Substitutions in an antibody Fv directed at stage III sporulation protein AG

The target is stage III sporulation protein AG from Eubacteriales, or possibly one domain of it, with the sequence: MSGNSCVSTEYERQLGKELAEILEQMEGVGAVKVMLTLSEKKEGGSSFYESGNLPKVSGVLVVAQGGENPGIKQKILEAVEALFQIESHKISIVKKKP

The starting Fv, with its heavy and light chains each numbered sequentially, is: VH: QVQLQESGPGLVKPSETLSLTCTVSGFSDSTNYWHWVRQAPGKGLEWLGVISGGGGTDYNTPFTSRLTISVDTSKNQFSLKLSSVTAADTAVYYCARQRGLIIYHWGQGTLVTVSS VL: EIVLTQSPDFQSVTPKEKVTITCRASQSVFTLIHWYQQKPDQSPKLLIKHASFLVSGIPSRFSGSGSGTDFTLTINSLEAEDAATYYCQQGNLYTATFGQGTKLEIK

All structures, and all judgements of whether a substitution strengthens, weakens or maintains binding, come from computation rather than measurement.

Variant 1, heavy D58N + light A96T, ranks better than the starting design and becomes the current lead. In CDR-H2, heavy D58 only grazes target L54, whereas the asparagine packs against it, perhaps because a neutral amide is easier to place beside a leucine than a charged carboxylate. Light position 96 makes no lasting contact in either form. The pose shifts, bringing heavy framework residues T68 and S70 against target E50, and heavy S70 against target F48, while light Y94 gives up its hydrogen bond to the backbone of target P55. Neither substitution can be credited alone.

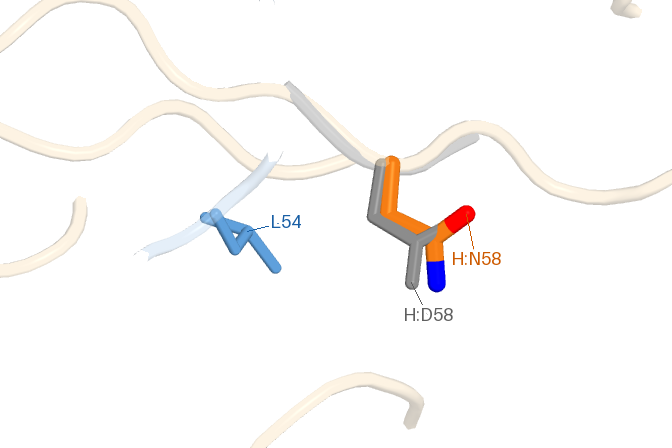
Heavy D58N beside target L54, with the old binder laid onto the new pose, the old side chain in gray, the new one in orange and the target in blue. Each close-up shows one of several predicted models, with close polar atoms joined by dashes; the text follows the consensus of the predictions, so the two can differ.

Variant 2, light N92S, gives a predicted loss and is not retained. The CDR-L3 asparagine rests against target L83, but serine only brushes target A82 and L83, which suggests that it is too short to cover this part of the helix. The heavy chain also loses contacts with target F48, E50 and G52.

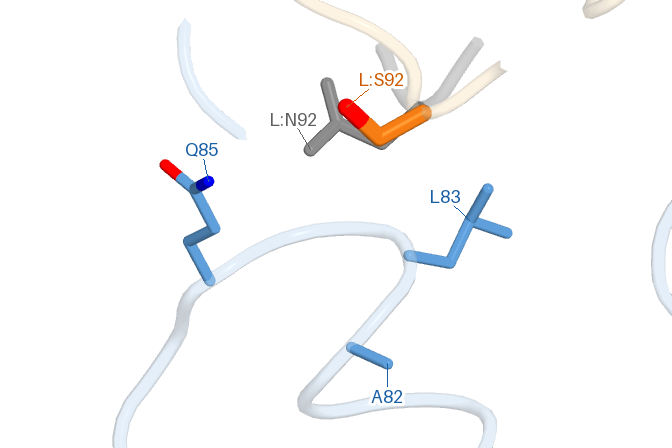
Light N92S with target A82, L83 and Q85.

Variant 3, heavy G55Y + light Y94L, ranks far worse than the current lead. Heavy G55 lies lightly along target loop residues 49 to 52. Light Y94 packs against target L54, K56, F84 and Q85, and hydrogen bonds to the backbone of target V57 and F84. The variant cannot be placed reliably on the target, so crowding at the glycine site and loss of the light-chain aromatic ring are only possible explanations.

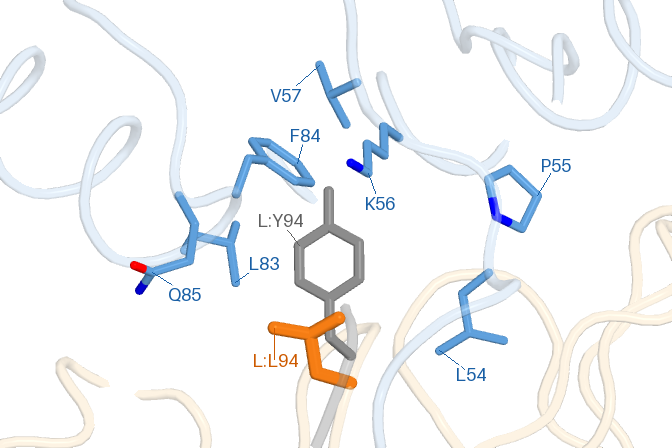
Light Y94L among target L54, K56, V57, F84 and Q85.

Heavy G55D + heavy N58D, variant 4, is predicted to be severely damaging. Again there is no trustworthy pose. One substitution removes the asparagine that packs against target L54, and the other puts a carboxylate near the loop carrying target E50. Added negative charge may be unwelcome there, or CDR-H2 may need the flexibility of glycine.

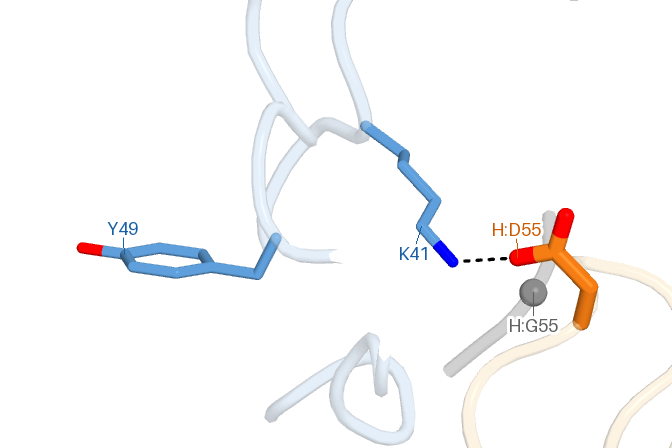
Heavy G55D with target K41 and Y49.

Variant 5 combines heavy T31I + light L93E and suffers a large predicted loss. In the current lead, heavy T31 lies against target E10 and Y11, while light L93 sits among target Y11, L15 and F84 and shares a backbone hydrogen bond with target L83. Burying a glutamate in that hydrophobic cluster would probably be costly, but the modelled complex is too uncertain to show this, and the isoleucine may contribute.

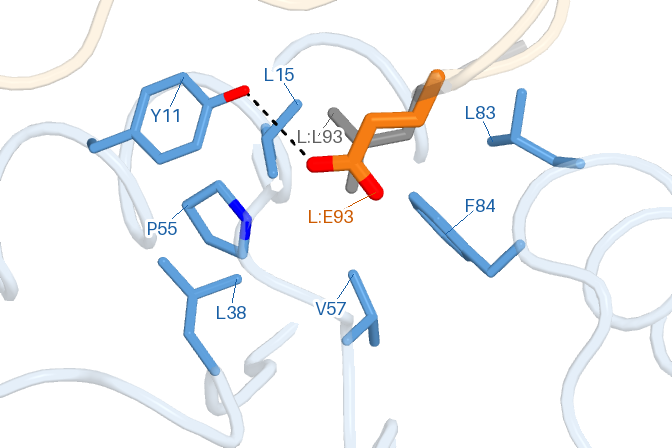
Light L93E with surrounding target residues, including Y11, L15, L83 and F84.

Variant 6, heavy S52R + light V29G, is predicted to be advantageous, and both substitutions are carried forward. Heavy S52 scarcely reaches target L54 and P55, whereas the longer arginine packs against target Y11 and P55, spanning a helix and a loop. Light position 29 has no steady contact before or after, but its neighbour, light F30, gains packing against target A82 and L83, possibly because glycine lets CDR-L1 settle differently. The pair comes out ahead despite losing heavy framework contacts with target F48 and E50.

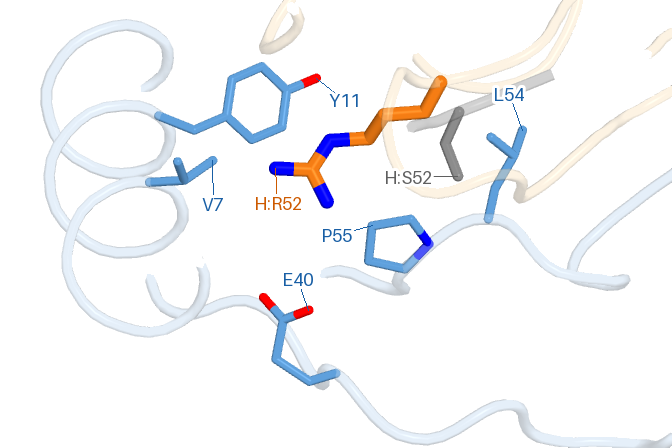
Heavy S52R with target V7, Y11, E40, L54 and P55.

Heavy I102T, variant 7, brings a predicted gain and becomes the current lead. The CDR-H3 isoleucine makes only marginal contact with target E18, while threonine hydrogen bonds to it. Light H50 gains a hydrogen bond to the same glutamate. The likely benefit is that threonine keeps a branched shape while offering a hydroxyl to a carboxylate that needs polar partners at an interface.

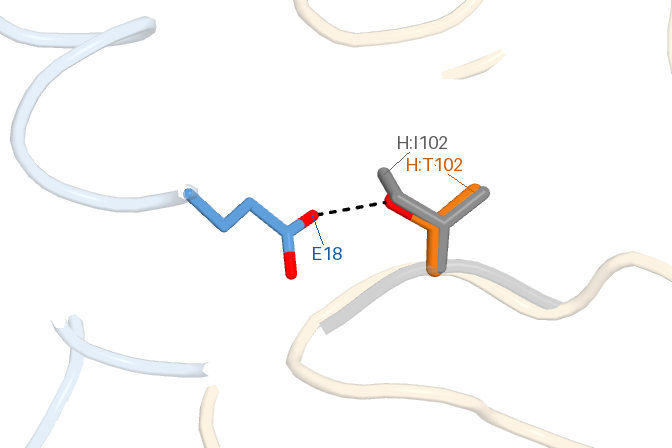
Heavy I102T beside target E18.

Variant 8, heavy T57S + light F53R + light Y94F, ranks better and takes over as the current lead. Heavy S57 preserves the backbone hydrogen bond with target G52. Light R53, like the phenylalanine, only skims target Q25, but it also approaches target E21, where its positive charge may help. Light F94 keeps the ring against target L54, F84 and Q85 without the tyrosine's hydrogen bonds, so the hydroxyl appears dispensable. Elsewhere, heavy S70 regains target F48, light H50 adds a hydrogen bond to target Q25, and heavy Y33 loses one to target Y11. These contacts do not single out a cause.

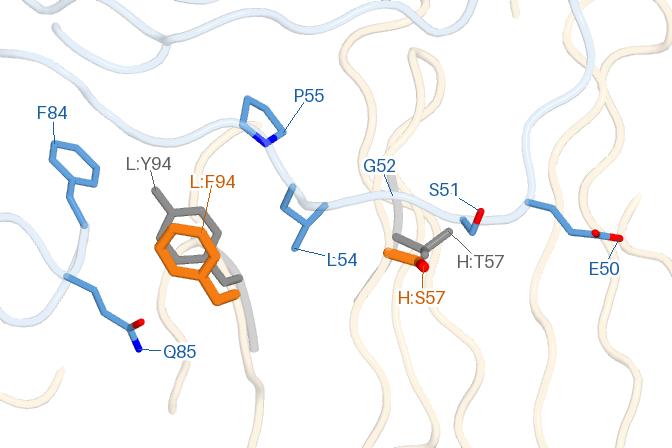
Light Y94F and heavy T57S with target residues including G52, L54, F84 and Q85.

For variant 9, heavy S57M + heavy G100Y + heavy L101R, the predicted loss is large. Heavy L101 ordinarily packs among target L15, E18, L83 and F84, with heavy G100 just touching the helix at target Y11, L15 and E18, and heavy S57 bonded to the backbone of target G52. No credible pose emerges for the variant. A charge in the leucine's largely apolar site and a bulky ring beside the helix are both plausible liabilities, and the methionine cannot be excluded.

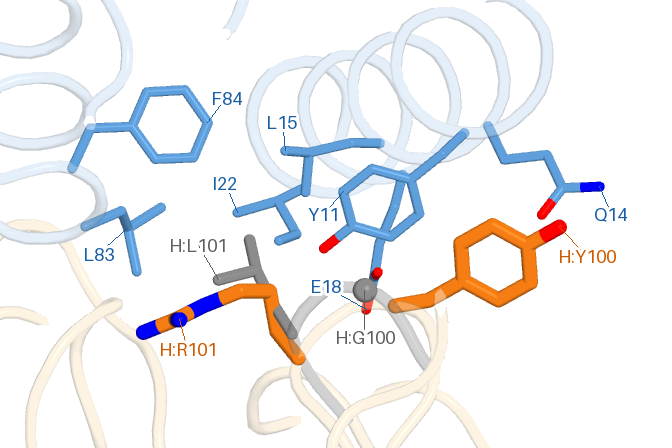
Heavy L101R and G100Y, laid onto the earlier design's pose, with target residues including Y11, L15, E18, L83 and F84.

Variant 10, heavy S57T + light N92T, ranks far worse. The Fv moves, the backbone hydrogen bond at heavy position 57 passes from target G52 to N53, and heavy S70 leaves target F48. Light T92 still packs against target L83 but lacks the hydrogen bond that the current lead's asparagine makes to the backbone of target A82. Since earlier leads carry heavy T57, and light N92S is also unfavorable, suspicion falls more on the light substitution, although it is not tested alone.

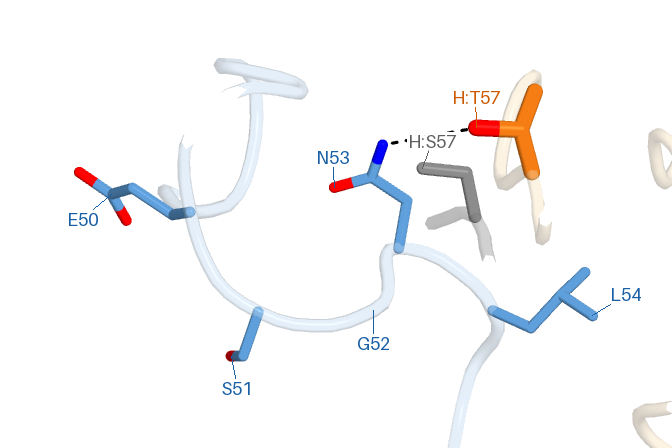
Heavy S57T alongside target residues E50 to L54.

Heavy G56S, variant 11, is predicted to be damaging. The glycine loosely borders target residues 51 to 54, and serine adds packing against target L54. Heavy Y33 recovers its hydrogen bond to target Y11, while heavy S70 loses target F48. This exchange does not readily explain the result; the CDR-H2 turn may favor a backbone shape that comes more easily to glycine.

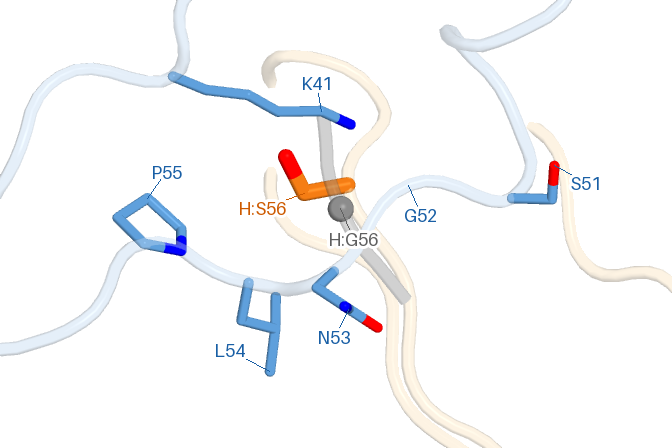
Heavy G56S with target K41 and residues S51 to P55.

Variant 12, heavy D29Y, is predicted to be tolerated, ranking about level with the current lead without replacing it. The CDR-H1 aspartate just reaches target V7, and the tyrosine finds no stable partner, as might be expected at the rim of an interface. Light N92 loses its hydrogen bond to target A82, suggesting that this bond alone is not decisive.

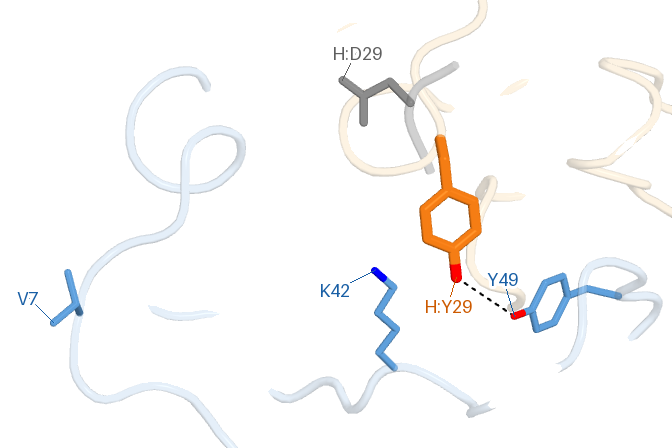
Heavy D29Y with target V7, K42 and Y49.

Heavy S57I + heavy G100N, variant 13, produces a large predicted loss. The asparagine packs against target Q14 and L15, on a helix that glycine only skirts, but the isoleucine loses the backbone bond to target G52. The Fv repositions, bringing heavy V24 and F27 onto target F48, while heavy Y33, R52 and S70 lose their packing against target L54, P55 and F48, respectively. The new contacts seem a poor exchange for the previous hold on the loop.

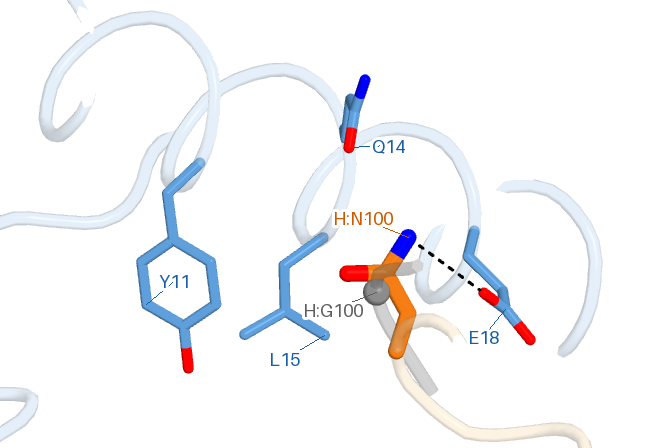
Heavy G100N with target Y11, Q14, L15 and E18.

With heavy R99E, variant 14, predicted binding is essentially unchanged, and the current lead stays. The arginine's hydrogen bond to target Q14 gives way to a glancing contact between the glutamate and target E18, and heavy L101 no longer packs against that target residue. Tolerance of a charge reversal implies that the arginine contributes little overall.

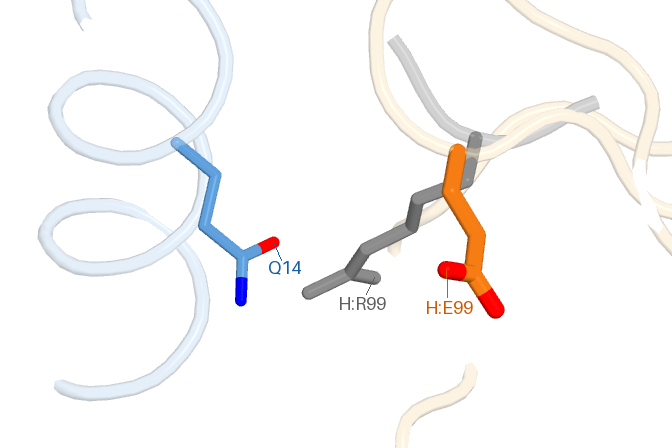
Heavy R99E beside target Q14.

Variant 15, heavy G56T + heavy S57I + light F94S, ranks worse and is set aside. Neither new heavy residue holds a contact with the target loop, and light S94 retains only a faint touch on target Q85 where the ring covers target L54, F84 and Q85. In the altered pose, heavy R52 moves from target P55 to L54 and light N92 picks up target Q85, while heavy L101 and S70 lose target F84 and F48, respectively. The missing ring and the disturbed CDR-H2 may both contribute.

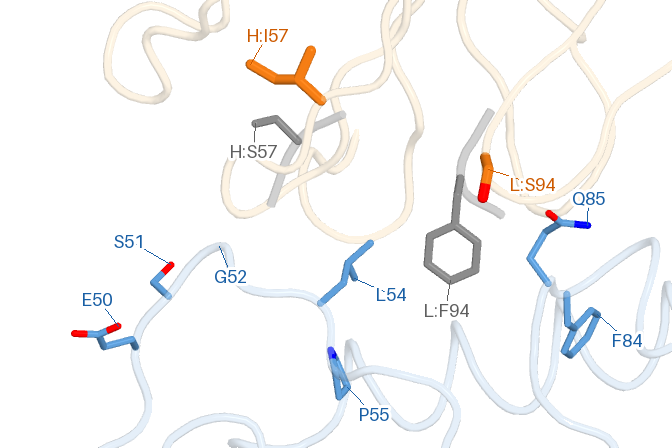
Light F94S and heavy S57I with target residues including G52, L54, F84 and Q85.

The best design overall is variant 8, which ranks far better than the start and has a confidently predicted interface. It carries heavy S52R + T57S + D58N + I102T and light V29G + F53R + Y94F + A96T.

Its sequence is: VH: QVQLQESGPGLVKPSETLSLTCTVSGFSDSTNYWHWVRQAPGKGLEWLGVIRGGGGSNYNTPFTSRLTISVDTSKNQFSLKLSSVTAADTAVYYCARQRGLTIYHWGQGTLVTVSS VL: EIVLTQSPDFQSVTPKEKVTITCRASQSGFTLIHWYQQKPDQSPKLLIKHASRLVSGIPSRFSGSGSGTDFTLTINSLEAEDAATYYCQQGNLFTTTFGQGTKLEIK

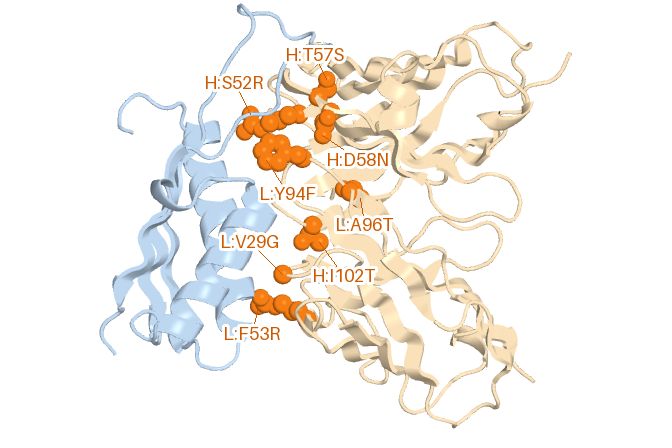
The whole final complex, with the target in pale blue, the binder in pale orange and side chains that differ from the start as orange spheres.

Against this target, the predictions favor hydrophobic cover of the helical surface formed by target L15, I22, L83 and F84, supplied by heavy L101 and light F30, L32 and L93. Beside these, they favor asparagine at light position 92 and an aromatic ring at light position 94. Target E18 is best served by hydrogen-bonding partners, heavy T102 and light H50, and the threonine is the one gain traced to a single substitution. Along the target loop from S47 to P55, the favored design has heavy R52 packing against target P55 and forming a salt bridge with target E40, glycines at heavy positions 55 and 56, a small residue at heavy 57 whose backbone pairs with target G52, and a neutral heavy N58. Heavy framework residues 68 and 70 to 74 extend this contact along target S47 to E50.

Heavy positions 29 and 99 appear to allow some freedom. The predictions disfavor charge in place of heavy L101 or light L93, side chains added at heavy G55, G56 or G100, large hydrophobic residues at heavy 57, serine or threonine at light 92, and loss of the ring at light 94. Of these cautions, only heavy G56S and light N92S rest on single substitutions, and the others are inferred from combinations.